A glutamate stands out from a helix of our target, the nicotinamide-nucleotide amidohydrolase PncC, offering a binder both a negative charge to pair with and a short carbon stem to lean on. Beside that helix runs a strand with backbone groups free to form hydrogen bonds.

Here is the target: MTLARDVVAAAIAKGLTITTAESCTGGMVSAAITDIAGSSAMFERGFVTYSNTAKVEMVSVSEATLDAHGAVSEEVAAQMATGAANAARADVAVSITGIAGPGGSEHKPEGRVCFGVAAGGSVQTKTVEFGPIGRAQVRQRSVEAALTLIAEAIDSL

And here is our starting minibinder, 67 residues long: RREAERLLEGATNLAQKSDGTLVIFYKDGSQKVLNRVERDDKNVEWYEYEGIHFAFEEQKEIVKAQQ

The predicted pose of the binder on its target:
Amino acid sequence: MTLARDVVAAAIAKGLTITTAESCTGGMVSAAITDIAGSSAMFERGFVTYSNTAKVEMVSVSEATLDAHGAVSEEVAAQMATGAANAARADVAVSITGIAGPGGSEHKPEGRVCFGVAAGGSVQTKTVEFGPIGRAQVRQRSVEAALTLIAEAIDSL
Amino acid sequence: RREAERLLEGATNLAQKSDGTLVIFYKDGSQKVLNRVERDDKNVEWYEYEGIHFAFEEQKEIVKAQQ
């Protein structure tokens, strides 16, 4: 993807490393980044935290936050991004947790995806309501949103 | 600065949410929510908790220093 090329080039130019914590995208963000030749210079590692247990164990999401807000929340996305950045010692981490469908989950609608971006000692979060556009489209649109957020984080650093 | 240090004792992360609030995550799993406020200095992001105003960049420095 053209956006992934831009992310790789920008990170290399600034000497920044990137990590990911993916749930609903299942590793697709990491795949998009690593599809770009030279990405080993900037892509540190990716975490696929598909279960709540994996979120706790791999990226240090707290059980209290999962209990209070559910996995698809900006609060969990923030902890996923922070945990990934700390575990990978990366300059930028993006997290993706959402509902690709079919149907909703946790009393939340299909197509809701929460993102976190950890950079510069803090995290910013975002929710996008893609709607019931189908599992494949929710996942693909989430990849594009995540790459955009990484690009914006690199630009701000 | 001293009030920020008391508020942020045990804090592990600061999250700026899309609704304009700031969440402080603590080591014990608790959290506090601060509201964005506008002040005269447009170059400073201000948050408020219980009547006290906190500059976001100072909050980041304090959390970093605790790690």

Every structure and every effect on binding that follows is computed, not measured.

At the start, the binder's first strand pairs with the target's, the backbones of Leu14, Gln16 and the nearby loop residue Ser18 bonding to target Val123 and Thr125. Our glutamate, Glu75, meets binder Lys17 and Phe25, while Phe56 and Lys60, on the binder's second helix, rest against target Ser122. Each step makes its substitutions in the current lead, the best binder design so far.

We begin with Asn13 to Ile, and the predicted binding verdict is favorable. On the binder's first strand, the asparagine hydrogen-bonds to target Thr82. Isoleucine gives up that bond but lies against both Thr82 and Gln79, while binder Phe25 slips off target Ala78. Covering this stretch of helix with a nonpolar group seems worth more than the polar bond. We carry Ile13 forward.

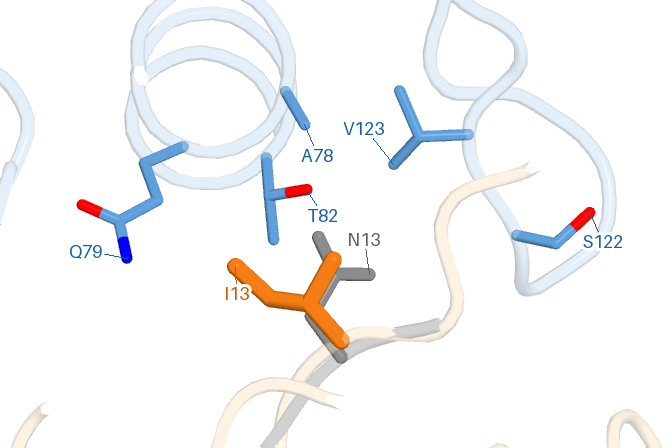
Asn13 to Ile near target Gln79 and Thr82, with the old side chain in gray, the new one in orange and the target's residues in blue. Only one of the repeated predictions is pictured each time, with dashes for its possible hydrogen bonds; the text counts only contacts that most of the models share.

With Gln16 to Tyr and Gly29 to Leu together, the complex is likely looser than with the current lead. Tyr16 keeps the backbone pairing and settles against target Ser122 and Gln124, but binder Phe56 loses Ser122. Leu29, on the third strand, only grazes the target. The tyrosine may be displacing Phe56, though we cannot separate the two substitutions.

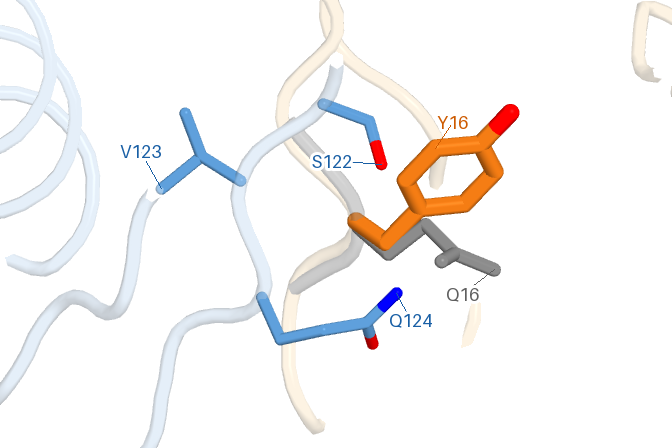
Gln16 to Tyr, beside target Ser122, Val123 and Gln124.

Here's what Lys60 to Leu does to this binder: it lowers predicted affinity. The lysine reaches target Gly121 and Ser122; leucine touches only Ser122, and binder Phe56 again loses its contact there. A shorter, branched side chain may fit this small target loop less well.

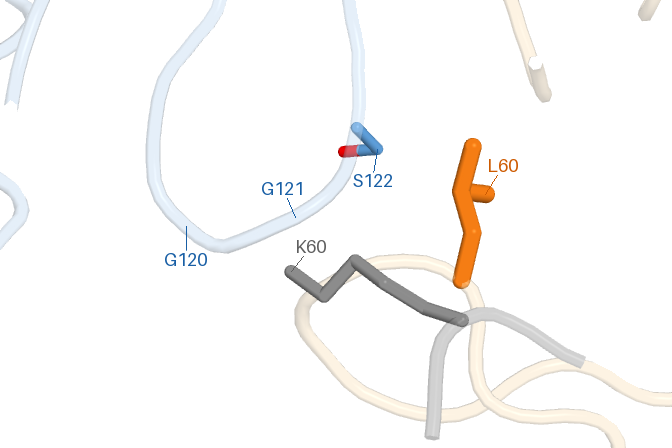
Lys60 to Leu, with target Gly120, Gly121 and Ser122.

The way I read the prediction, Phe25 to Tyr is a large loss for binding. From the binder's second strand, phenylalanine lies across target Glu75 and Gln79, whereas tyrosine keeps only Glu75. The sole addition is a hydroxyl, so I suspect the ring must shift to accommodate it.

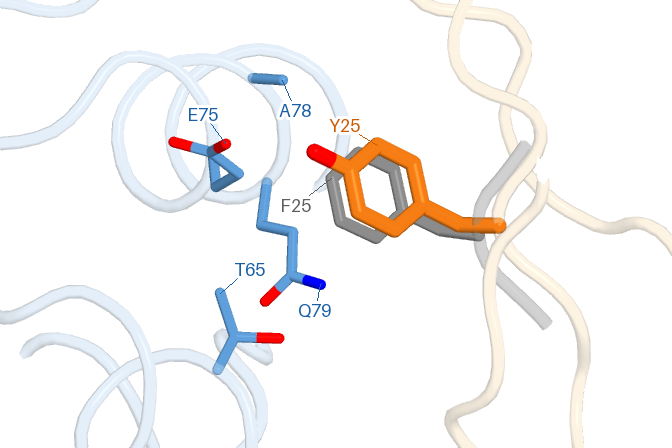
Phe25 to Tyr, facing target Glu75, Ala78 and Gln79.

Change Leu14 to Glu, and computed affinity falls far below the current lead's. Leu14 pairs with target Val123 through its backbone, and the variant has no reliable placement on the target. Glutamate could make the same bond in principle, so the contacts leave this unexplained; perhaps its charge or weaker preference for strands unsettles the pairing.

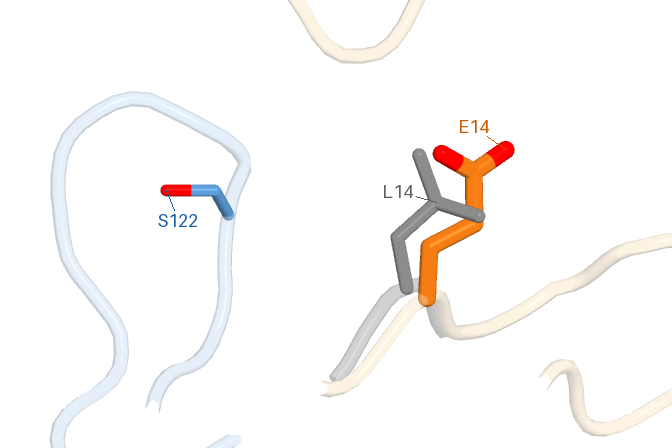
Leu14 to Glu, near target Ser122.

Looking at Phe25 to Val, the predicted verdict is strongly unfavorable. The ring that covers target Glu75 and Gln79 is gone, and no convincing complex emerges. Valine is nonpolar too, but probably too short to span them.

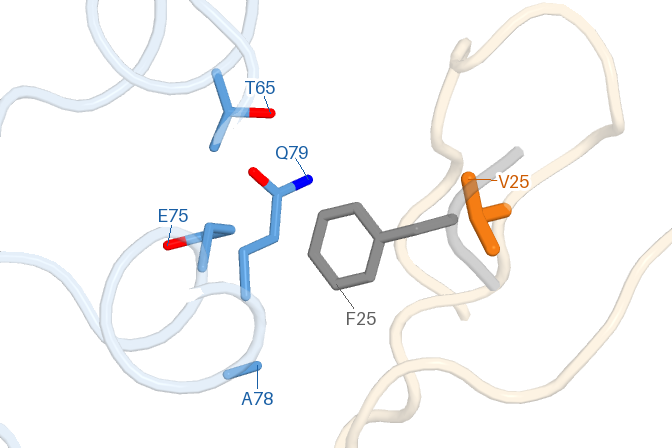
Phe25 to Val, opposite target Glu75 and Gln79.

The complex bearing Ala15 to Val is likely no different in strength from the current lead's. On the first strand, alanine just brushes target Ala78 and Val123. Valine makes real contact with Ala78, but binder Ile13 and Phe25 both lose target Gln79. That looks like an even trade, and Ala15 stays.

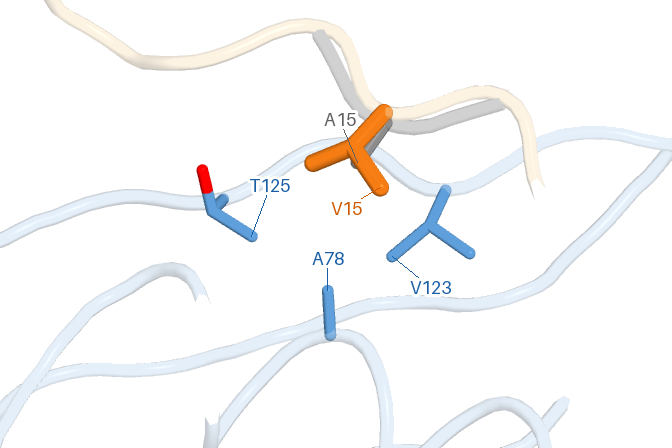
Ala15 to Val, among target Ala78, Val123 and Thr125.

What do Phe25 to Leu and Phe56 to Trp do together? They sharply lower predicted affinity. The original rings touch the target's helix and its Ser122 respectively, and with both replaced, the binder cannot be placed with confidence. Either substitution could be responsible.

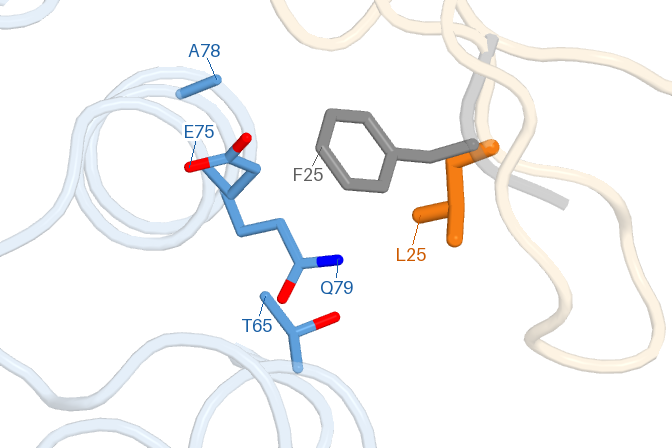
Phe25 to Leu, laid onto the earlier design's pose, with target Glu75 and Gln79.

As I see it, Phe25 to Asn is a heavy loss for modelled binding. No dependable bound arrangement appears, and a small polar amide is presumably a poor stand-in for a broad ring over target Glu75 and Gln79.

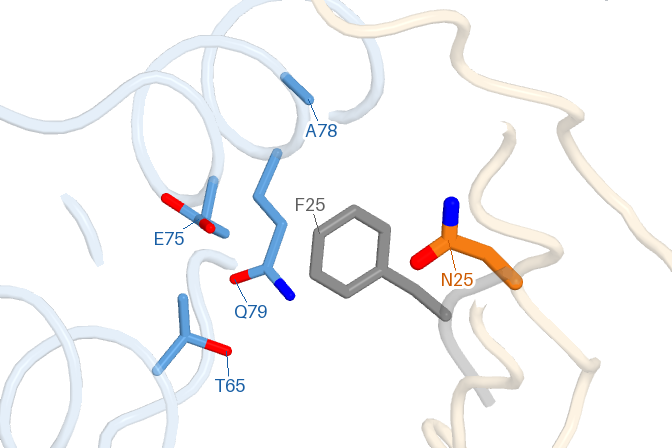
Phe25 to Asn, beside target Glu75, Ala78 and Gln79.

Take Phe25 to Asp, and expected affinity drops steeply relative to the current lead. Again we have no trustworthy complex to inspect. Besides removing the ring, aspartate would put a negative charge near target Glu75, which should repel it.

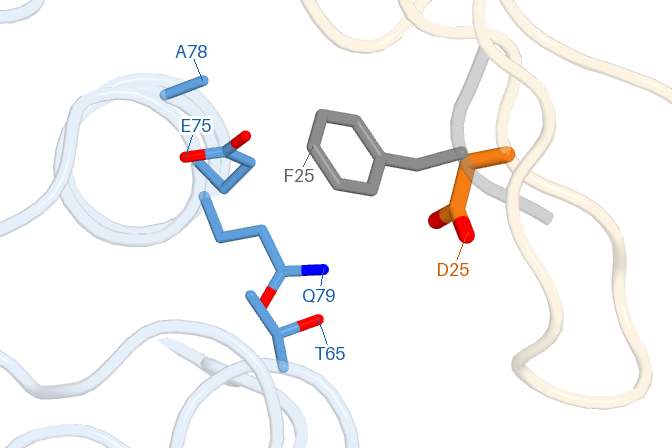
Phe25 to Asp, with target Thr65, Glu75 and Gln79.

For Glu9 to Ala with Gln59 to Met, the computed binding verdict is favorable. Position 9 is in a binder loop and position 59 in the second helix, and neither holds a lasting contact with the target, before or after. The contacts don't explain the gain, which might arise within the binder's own fold. Both substitutions join the current lead.

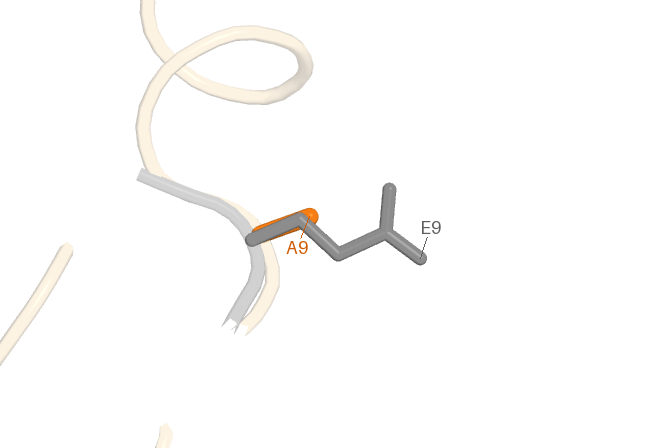
Glu9 to Ala, with no target residue close enough to draw.

With Phe25 to His, the complex is likely looser than with this new lead. Histidine still covers target Glu75 and Gln79 and adds a hydrogen bond to Gln79, while binder Lys60 gains one to the backbone of target Gly120. But binder Gln16 and Ser18 lose backbone hydrogen bonds to target Thr125 and Glu74 respectively, and binder Lys17 stops leaning on Glu75. A flat ring apparently preserves the local fit, though this smaller, polar one may disturb the neighboring strand.

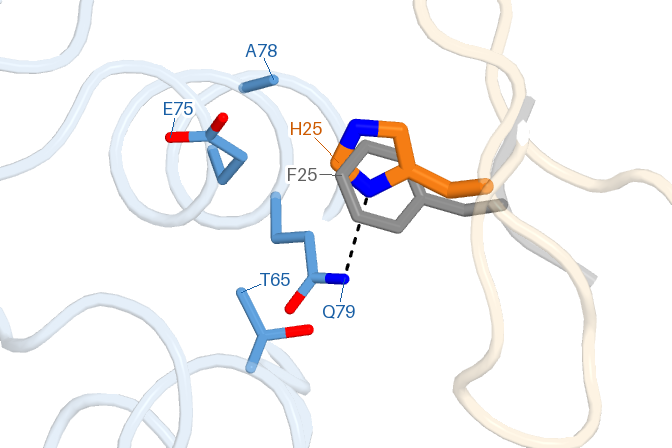
Phe25 to His, facing target Glu75 and Gln79.

Here's what Ile13 to His and Gln31 to Met do: they greatly lower predicted affinity. His13 keeps target Thr82 but loses Gln79. On the third strand, Met31 meets target Thr65, where glutamine only skims His69. Binder Phe25 trades target Glu75 for Ala78, and binder Lys60 gains a bond to the target's Gly120 backbone. Poorer coverage of Glu75 and Gln79 is a plausible cause, but neither substitution is tested alone.

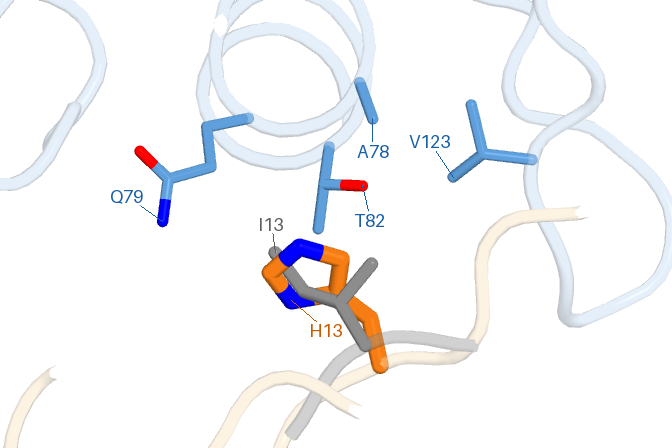
Ile13 to His, near target Ala78, Gln79 and Thr82.

To my eye, Ser18 to Ala with Gln31 to Arg is a major predicted loss for binding. Ser18 holds target Glu74 through both backbone and side chain, and alanine lacks the hydroxyl. Gln31 hardly reaches the target, so I lean toward the serine as the cause, but the variant has no reliable placement and the arginine may contribute.

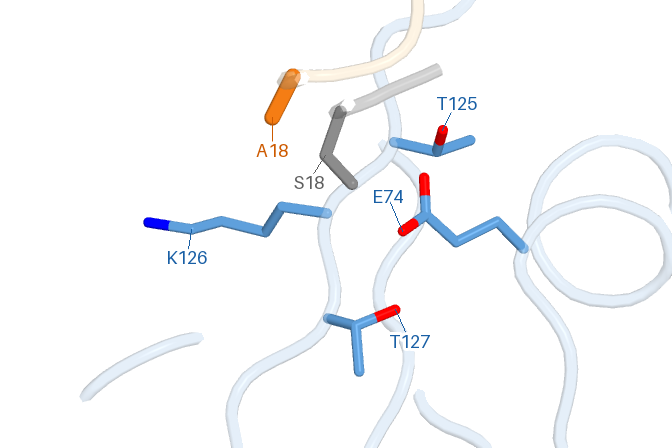
Ser18 to Ala, beside target Glu74 and Thr125.

Combine Phe25 to Tyr with Gln31 to Glu, and modelled affinity is far below the current lead's. Tyrosine again loses target Gln79, and binder Lys17 no longer rests against target Glu75. Glu31, like the glutamine, stays at the fringe of target His69. The result echoes what tyrosine does alone.

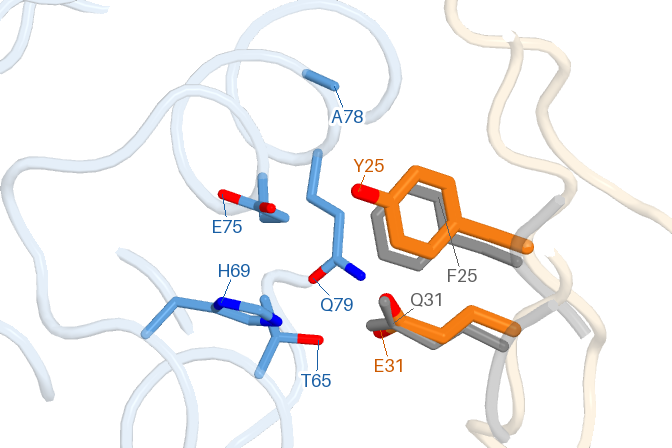
Phe25 to Tyr and Gln31 to Glu, with target His69, Glu75 and Gln79.

Looking at Phe56 to Leu, the predicted verdict is neutral. Leucine lets go of target Ser122, but binder Gln16 now hydrogen-bonds to that serine, and binder Lys60 touches and bonds to target Gly120. The neighbors seem to compensate, and the current lead keeps Phe56.

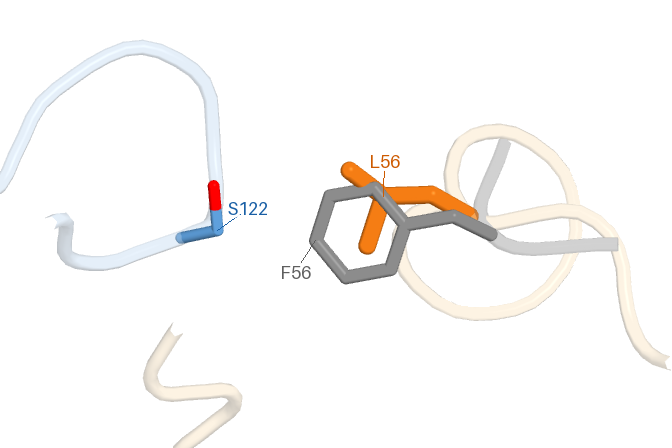
Phe56 to Leu, near target Ser122.

The complex bearing Phe25 to Ile and Lys60 to Arg is likely much looser than with the current lead. The original residues touch target Glu75 and Gln79 on one side and Ser122 on the other; the variant yields no credible bound structure. Losing the ring would fit our earlier steps, though arginine's share is unknown.

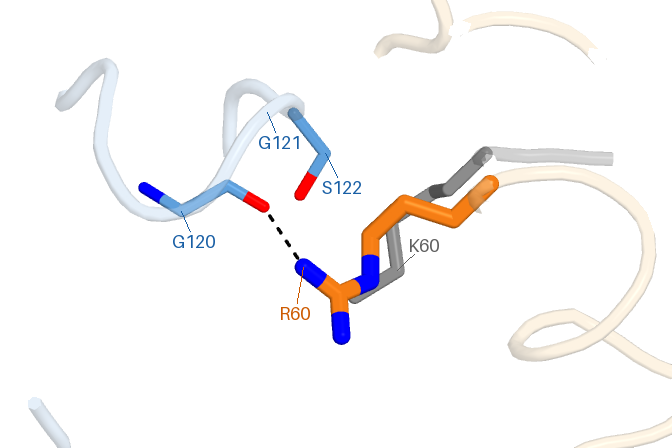
Lys60 to Arg, beside target Gly120, Gly121 and Ser122.

So the best design carries Asn13 to Ile, Glu9 to Ala and Gln59 to Met. Its interface is modelled with confidence, and it is predicted to bind far better than the start.

Here is its sequence: RREAERLLAGATILAQKSDGTLVIFYKDGSQKVLNRVERDDKNVEWYEYEGIHFAFEEMKEIVKAQQ

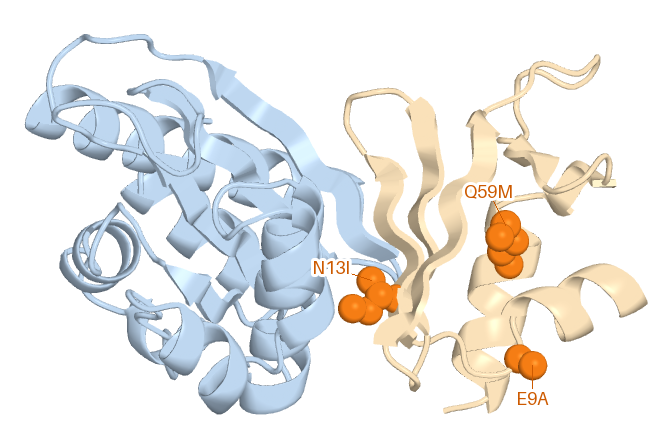
The whole final complex, with the target in pale blue, the binder in pale orange and the side chains that differ from the start as orange spheres.

What, then, does PncC want? The predictions favor a binder whose backbone at positions 14, 16 and 18 pairs with target Val123 and Thr125, with Lys17 forming a salt bridge to target Glu75 and Ser18 hydrogen-bonding to target Glu74. Over the target's helix they favor nonpolar cover: isoleucine at binder position 13 against Gln79 and Thr82, and above all phenylalanine at 25 against Glu75 and Gln79. Near target Ser122, binder position 56 accepts phenylalanine or leucine, while 60 does better with lysine than leucine. Away from the interface, binder Ala9 and Met59 are favored as a pair.

The predictions argue against glutamate at binder position 14 and against replacing Phe25, even with another ring such as tyrosine or histidine. They also suggest that a new contact is worth little here if it costs a neighboring residue its own.